Interviewer: The target is an acylphosphatase from Actinomycetes, possibly one domain of it, and the binder is a minibinder of 82 residues.
Target: MGFRWWTRARALELGLVGQARNLTDGRVAVTAEGDRGACERLLDLLKGDSTPGRVTSVTESWSGASGAFTGFVEA
Starting design: QNNFANAGGGVLRLIADLDPDVNDEEMARAVLEAMREFAARGDRELVREAWEFMQRLRRRDPEIDPAIVDEVDRIYREFMSR

The two are predicted to dock like this:
């Protein structure tokens, strides 16, 4: 597909760590950790029309830094 | 309510629901747009990753508009030949 690749590339550009993971039902779970403004930028990109393919919905939540990631991966 | 812990960092978690009818041409355009931004910022590693992804996409779907493919190849050559 390519959505996870695109998300990773944008996240790296923004200096974020985390992952984009395919769920078994076809949805994609994204975890991005880093600067709040960069995370907000990534969210805006994912909700916009620049994504590969068509995103029909995005459901997001925010939490404190976890420190669990050192890079951004496709999973 | 004290649920805003803005210590200069945080975690965004989201679930994206994708349209299963996404075609490869839309994918290719998004890759080109990303690649243009990476090139404008001088990020050679991301330019290379975008080019490599486009090669994989071309192998899967040879009917992608050649103009998109040609532009991706042109951006890549400019960065790698310097």
């Amino acid at each position: 597909m390519g959505f996870r690749w695109w998300t990773r590339a944008r996240a790296l550009e923004l200096g974020l760590v985390g992952q984009a993971r395919n769920l078994t039902d076809g949805r994609v779970a994204v975890t991005a950790e880093g600067d709040r403004g960069a995370c907000e930028r990534l969210l805006d990109l994912l909700k916009g029309d620049s994504t590969p393919g068509r995103v029909t919905s995005v459901t997001e939540s925010w939490s404190g830094a976890s420190g669990a990631f050192t890079g951004f991966v496709e999973a | 309510q004290n649920n805003f812990a803005n210590a200069g960092g945080g975690v965004l978690r989201l679930i994206a629901d994708l349209d299963p009818d996404v075609n490869d041409e839309e994918m290719a355009r998004a890759v080109l747009e990303a690649m243009r931004e990476f090139a404008a910022r001088g990020d050679r590693e991301l330019v290379r990753e975008a080019w490599e992804f486009m090669q994989r996409l071309r192998r899967r779907d040879p009917e992608i508009d050649p103009a998109i493919v040609d532009e991706v190849d042109r951006i890549y050559r400019e960065f790698m030949s310097r």
How does the starting design sit on it?

Designer: Its one strand, residues 10 to 18, forms backbone hydrogen bonds with two stretches of the target: Val28 to Gly34 on one side, Thr56 to Ser63 on the other. Leu12 and Leu14 point at greasy target residues such as Leu43. Two helices cover the target's first helix and nearby loops, with salt bridges from binder Glu37 to target Arg10, Arg41 to Glu13 and Glu49 to Arg8. Every structure and every shift in binding discussed here is computed, not measured.

Interviewer: One variant combines glycine 8 to tyrosine, leucine 18 to proline and phenylalanine 53 to leucine. What do the old residues do?

Designer: Gly8, in the loop before the strand, only grazes target Arg36. Leu18, at the strand's end, rests against Phe3 and Val55. Phe53, in helix 2, covers Gly2 and Trp5. The variant is predicted to impair binding, so the starting design remains the incumbent. Tyr8 leans on Ala65, Pro18 touches Phe3 and Val28, and Leu53 meets Met1 and Trp5. The salt bridge from binder Arg41 to Glu13 disappears, which may contribute, but the three mutations can't be separated here.

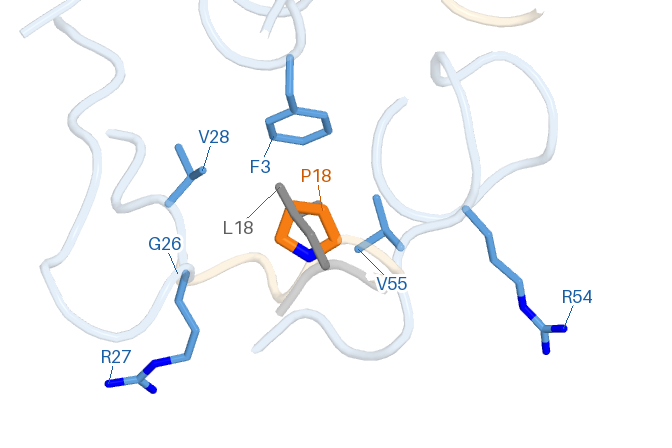
Leucine 18 to proline, with the old side chain gray, the new one orange and target residues, including Phe3, Val28 and Val55, blue. Only one of the repeated predictions is pictured each time, with dashes for its possible hydrogen bonds; some don't hold up in repeat predictions, and the text doesn't count them.

Interviewer: What about leucine 12 to tryptophan, glutamate 26 to tyrosine and alanine 34 to lysine, together?

Designer: Leu12 sits mid-strand, its backbone bonded to Ala32 and its side chain against Cys39, Leu43, Glu60 and Trp62. Glu26 and Ala34 are in helix 1, the first brushing Gly53, the second near Trp6 and Arg10. This variant ranks far lower than the incumbent. The model finds no placement it trusts, so there are no new contacts to read. Tryptophan may simply be too bulky at position 12, though its companions could share the blame.

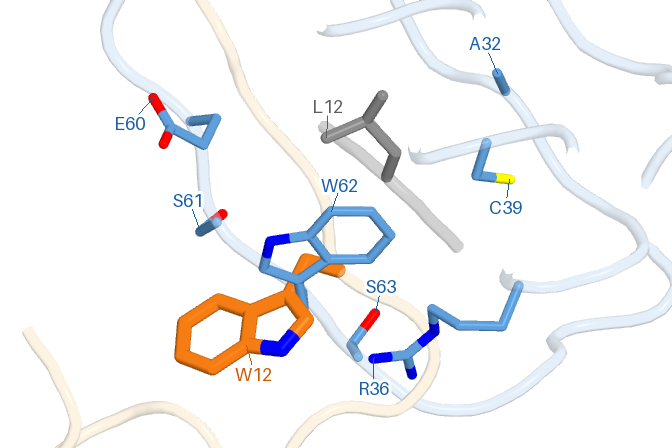
Leucine 12 to tryptophan, with the variant laid onto the earlier design's pose near target Ala32, Cys39 and Trp62.

Interviewer: And a different aromatic there: leucine 12 to phenylalanine, with arginine 13 to phenylalanine and isoleucine 15 to alanine?

Designer: Besides Leu12, this changes Arg13, whose side chain lies along Thr31 and hydrogen-bonds Ser63, and Ile15, which covers Arg27 and Ala29. The variant is expected to be a weaker binder. Phe12 actually reaches more of the target, including Val30, Leu42 and Leu46. Phe13 touches Ala29 but gives up the bond to Ser63, and Ala15 keeps Arg27 while losing Ala29. Those losses plausibly outweigh the gain at 12, but nothing isolates them.

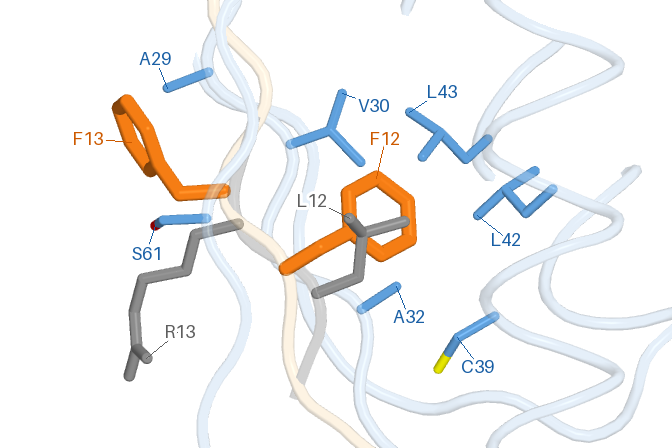
Leucine 12 and arginine 13, both to phenylalanine, beside target Ala29, Cys39, Leu42 and Ser61.

Interviewer: Next, glycine 8 to leucine with arginine 60 to alanine. Does either old residue matter?

Designer: Both have faint contacts: Gly8 with Arg36, and Arg60, far along helix 2, with Met1. The variant ranks level with the incumbent, which stays. Leu8 only skims Gly34, Asp35 and Arg36, and Ala60 holds nothing steadily. Probably neither side chain carries much of the interface.

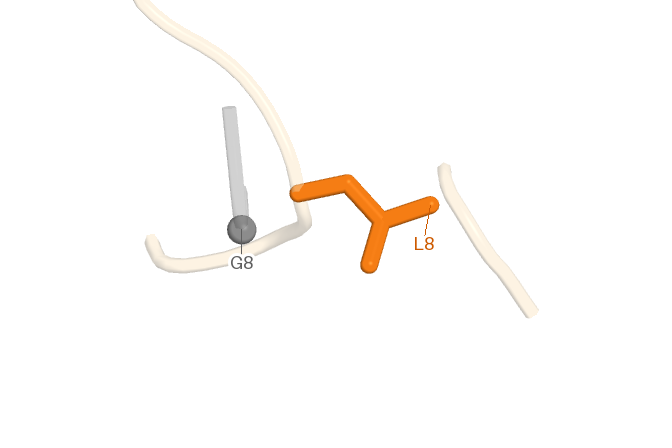
Glycine 8 to leucine, with no target residue close enough to be drawn.

Interviewer: Now a single mutation, valine 11 to threonine. What does the valine touch?

Designer: Val11, near the start of the strand, lies against target Glu33 and Ala65, and its backbone bonds with Ser63. Predicted binding is essentially unchanged, and the mutation isn't carried forward. Thr11 keeps the backbone bond, and its side chain hydrogen-bonds Glu33 and the backbone of Gly64. The polar gains may roughly offset the lost greasy contact.

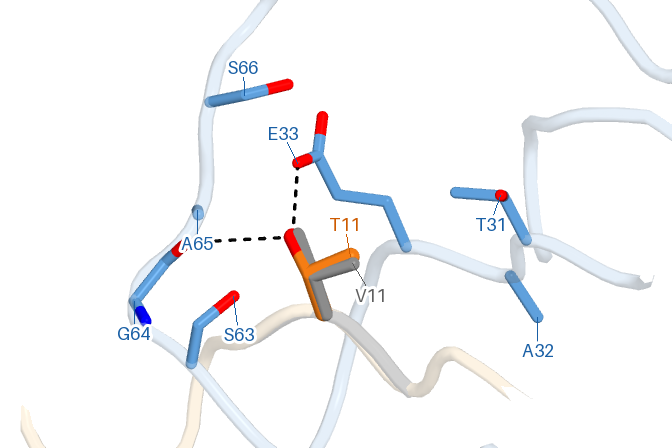
Valine 11 to threonine, beside target Glu33, Ser63, Gly64 and Ala65.

Interviewer: Leucine 18 to proline returns, this time alone. What happens?

Designer: Leu18 again starts against Phe3 and Val55. Alone, the mutation is predicted to improve binding, and the variant becomes the incumbent. Pro18 keeps Phe3 and swaps Val55 for Val28, while neighboring Asp17 gains a side-chain hydrogen bond to Thr56. Proline can't donate a backbone hydrogen bond, but Leu18 made none to the target, so perhaps little is lost. It also suggests that the earlier triple variant's trouble lay with Tyr8, Leu53 or the combination.

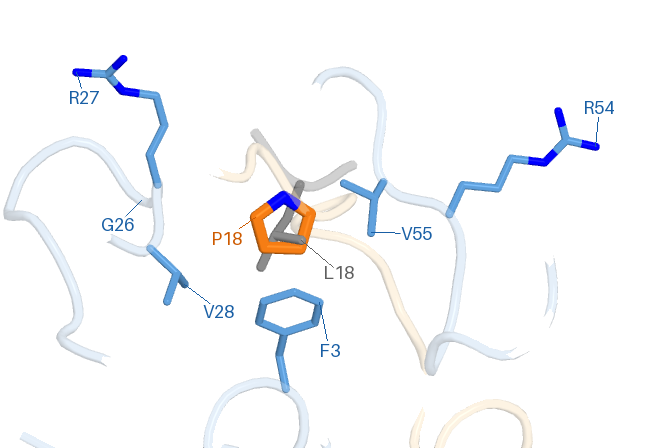
Leucine 18 to proline as a single mutation, with target Phe3, Val28 and Val55.

Interviewer: On that background, valine 11 to threonine comes with leucine 12 to alanine. What is at stake?

Designer: Val11 has its contacts with Glu33 and Ala65, and Leu12 its broad greasy patch from Cys39 to Trp62. The pair ranks higher, and both mutations join proline 18 in the incumbent. Thr11 makes its bonds to Glu33 and Gly64 again. Ala12 keeps the backbone bond to Ala32 but touches only Cys39 and Trp62, while binder Leu14 gains Leu42 and Leu43. The smaller alanine may let Leu14 settle better, though the pair alone doesn't show which mutation helps.

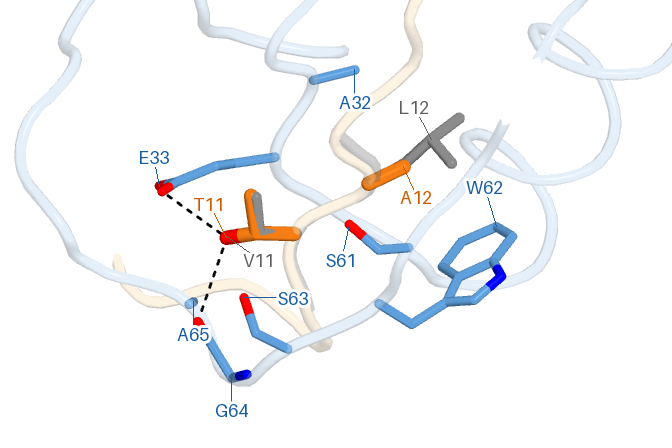
Valine 11 to threonine and leucine 12 to alanine, near target Ala32, Glu33, Trp62 and Gly64.

Interviewer: Then phenylalanine 4 to glycine, arginine 13 to lysine and leucine 46 to arginine. What do those positions hold?

Designer: Phe4, in the leading loop, lies on Asp35. Arg13 has its backbone bond to Ser61. Leu46, in helix 2, nestles among Ala9, Leu12 and Glu13 of the target. The variant is predicted to impair binding. Gly4 touches nothing steadily, Lys13 keeps the backbone bond, and Arg46 retains only Leu12 while sitting close to target Arg8. Like charges there are a plausible cost, but the loss of Phe4 may count too.

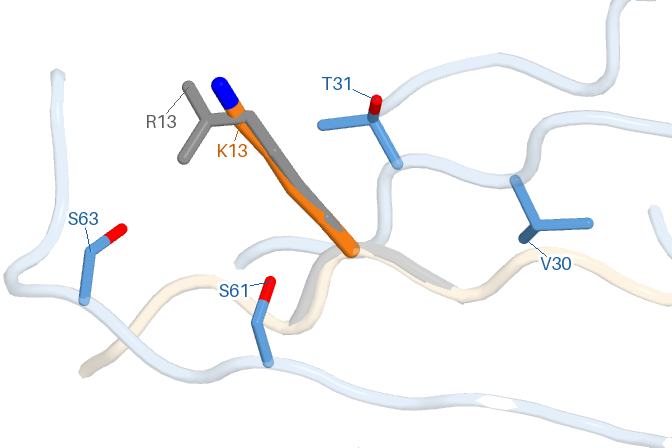
Arginine 13 to lysine, near target Thr31, Ser61 and Ser63.

Interviewer: How about isoleucine 15 to leucine, valine 22 to proline and arginine 56 to glutamate?

Designer: Ile15 covers Arg27 and Ala29, Val22 sits in the loop after the strand against Gly53, and Arg56, in helix 2, just reaches Trp5. Together the replacements rank lower. Leu15 repeats the isoleucine's contacts, Pro22 moves to Pro52, and Glu56 has no lasting partner. Binder Phe53 also lets go of Gly2. These contacts don't clearly explain the result.

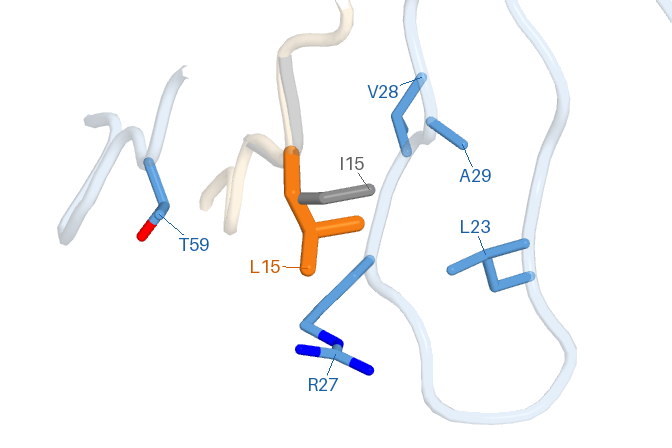
Isoleucine 15 to leucine, beside target Arg27, Ala29 and Thr59.

Interviewer: Glycine 9 to alanine adds a single methyl. Can that matter?

Designer: Gly9, at the strand's beginning, only skims Gly34 and Asp35. Even so, the variant is expected to be a weaker binder. Ala9 grazes Gly34 and Ala65, and Leu14 loses Leu42. The extra methyl may crowd or stiffen a spot that suits glycine, though the contacts offer only a faint clue.

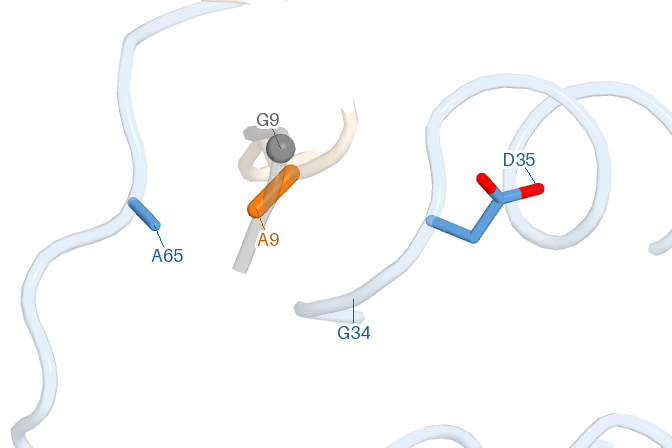
Glycine 9 to alanine, near target Gly34, Asp35 and Ala65.

Interviewer: Leucine 14 to glycine and glutamate 49 to lysine go together next. What would be given up?

Designer: Leu14 fills a greasy patch of Val30, Leu42, Leu43 and Leu46, touches Glu60, and bonds to Val30 through its backbone. Glu49, in helix 2, holds target Arg8 in a salt bridge. The double variant ranks far lower, and the model offers no pose worth reading. Removing a large greasy side chain and setting lysine near arginine could each hurt; which dominates is unresolved.

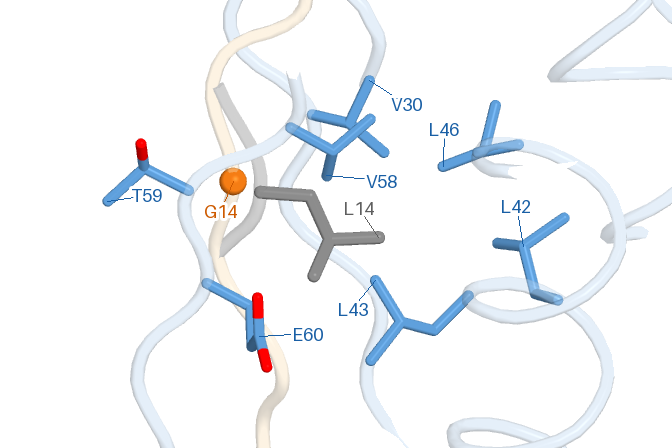
Leucine 14 to glycine, among target Val30, Leu42, Leu43 and Leu46.

Interviewer: Threonine 11 to valine undoes one carried mutation. What does the threonine hold now?

Designer: It bonds to Glu33 and to the backbones of Ser63 and Gly64. Reverting it is predicted to impair binding, so threonine stays. Val11 regains Ala65 but loses the side-chain hydrogen bonds, which probably suit this polar spot better. Since the same swap was neutral in the starting design, threonine's value seems to depend on its surroundings, which now include Ala12 and Pro18.

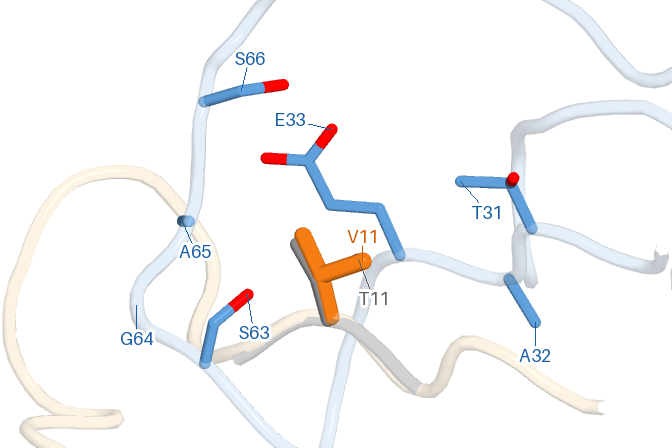
Threonine 11 to valine, beside target Glu33, Ser63, Gly64 and Ala65.

Interviewer: Valine 22 to proline reappears, now with arginine 41 to lysine and aspartate 43 to asparagine. What do the old residues do?

Designer: Val22 touches Gly53. Arg41, late in helix 1, lies along Glu13 and forms a salt bridge with it. Asp43, in the loop between the helices, has no steady partner. This variant is expected to be a far stronger binder, and all three mutations enter the incumbent. Pro22 rests on Pro52, Lys41 keeps the salt bridge, and Asn43 skims Glu13. Removing a negative charge near that glutamate may help, but the credit can't be divided among the three.

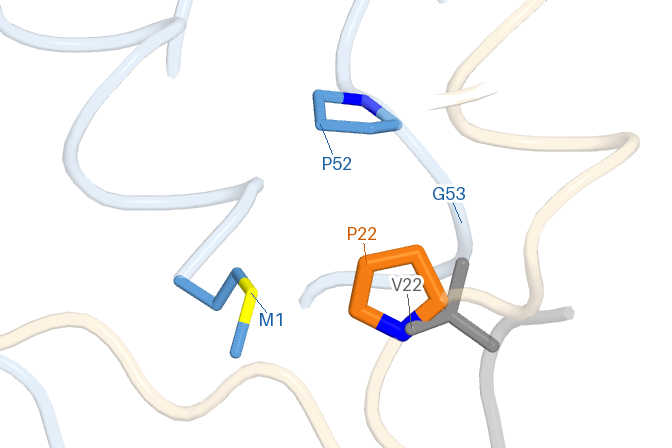
Valine 22 to proline, near target Met1, Pro52 and Gly53.

Interviewer: Next come glycine 8 to tyrosine, methionine 27 to isoleucine and glutamate 49 to alanine. What do they replace?

Designer: Gly8 skims Gly34 and Asp35, Met27 in helix 1 covers Gly2 and Pro52, and Glu49 has its salt bridge to Arg8. The variant ranks lower. Tyr8 finds no steady contact, Ile27 keeps only Pro52, and Ala49 merely brushes Trp5. Losing the charge pair with Arg8 is a likely cost, though not an isolated one.

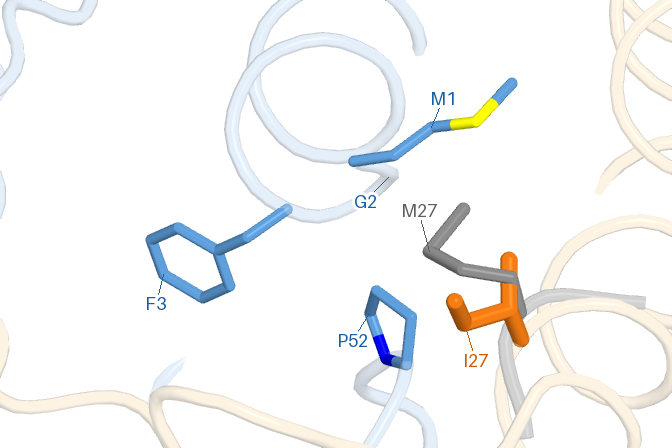
Methionine 27 to isoleucine, near target Gly2 and Pro52.

Interviewer: And isoleucine 15 to valine with proline 18 to glutamine?

Designer: Ile15 covers Arg27 and Ala29; Pro18 touches Phe3 and Val28. The pair is predicted to impair binding. Val15 loses Ala29 but keeps Arg27 and the backbone bond to Thr59. Gln18 meets Phe3 and Val55 and hydrogen-bonds the backbone of Pro52, while Asp17 drops its side-chain bond to Thr56. The shorter valine and that lost bond may both contribute.

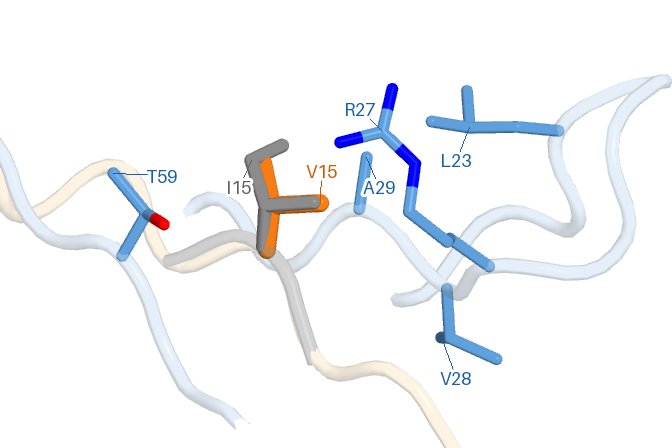
Isoleucine 15 to valine, beside target Arg27, Ala29 and Thr59.

Interviewer: Glutamine 1 to serine and glycine 8 to tyrosine: two loop positions with little contact. Is that harmless?

Designer: Gln1 has no steady contact, and Gly8 only skims Gly34 and Asp35. Yet the variant ranks far lower, and the incumbent holds. Ser1 still touches nothing, Tyr8 grazes Arg36, and Asp17 trades its side-chain hydrogen bond to Thr56 for looser contact. Tyrosine's bulk is a suspect, but the contacts don't account for so large a drop.

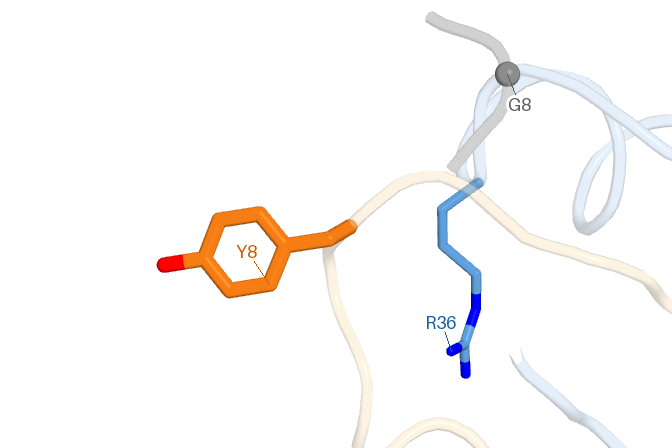
Glycine 8 to tyrosine, with the old binder laid onto the new pose near target Arg36.

Interviewer: Which design stands at the end?

Designer: The one carrying valine 11 to threonine, leucine 12 to alanine, leucine 18 to proline, valine 22 to proline, arginine 41 to lysine and aspartate 43 to asparagine. It is predicted to bind far more strongly than the starting design.
Final design: QNNFANAGGGTARLIADPDPDPNDEEMARAVLEAMREFAAKGNRELVREAWEFMQRLRRRDPEIDPAIVDEVDRIYREFMSR

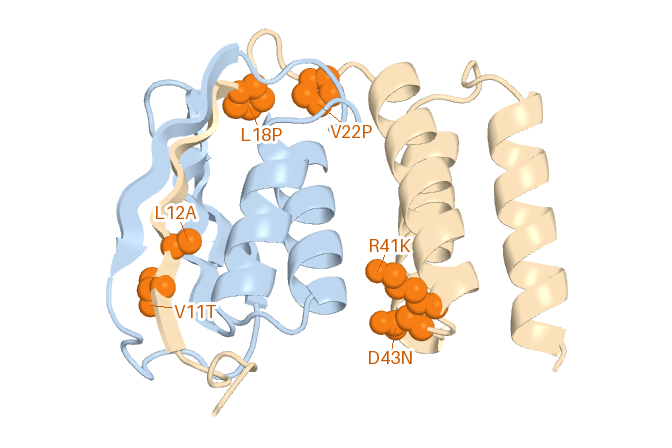
The whole final complex, with the target pale blue, the binder pale orange and the side chains that differ from the start as orange spheres.

Interviewer: So what does this target want from a binder?

Designer: The predictions favor a strand, residues 10 to 18, that bonds along its backbone to both target stretches. At 11 they favor threonine, at least beside Ala12 and Pro18. At 12, small alanine appears in the best design, while both aromatics appear in weaker variants. Position 14 seems to need a large greasy side chain, and 15 looks best left as isoleucine: alanine, leucine and valine all sit in losing combinations. Proline suits 18.

On the helices, charge should complement the target: glutamate at 37 and 49 facing Arg10 and Arg8, lysine at 41 facing Glu13. Leu46, Met27 and Phe53 supply greasy cover, and their replacements appear only in weaker variants, always with other mutations.

What to avoid is positive charge near Arg8, and probably bulk just before the strand. Alanine at 9 is predicted to hurt by itself, and tyrosine at 8 features in three weaker variants, though never alone; leucine at 8 was tolerated.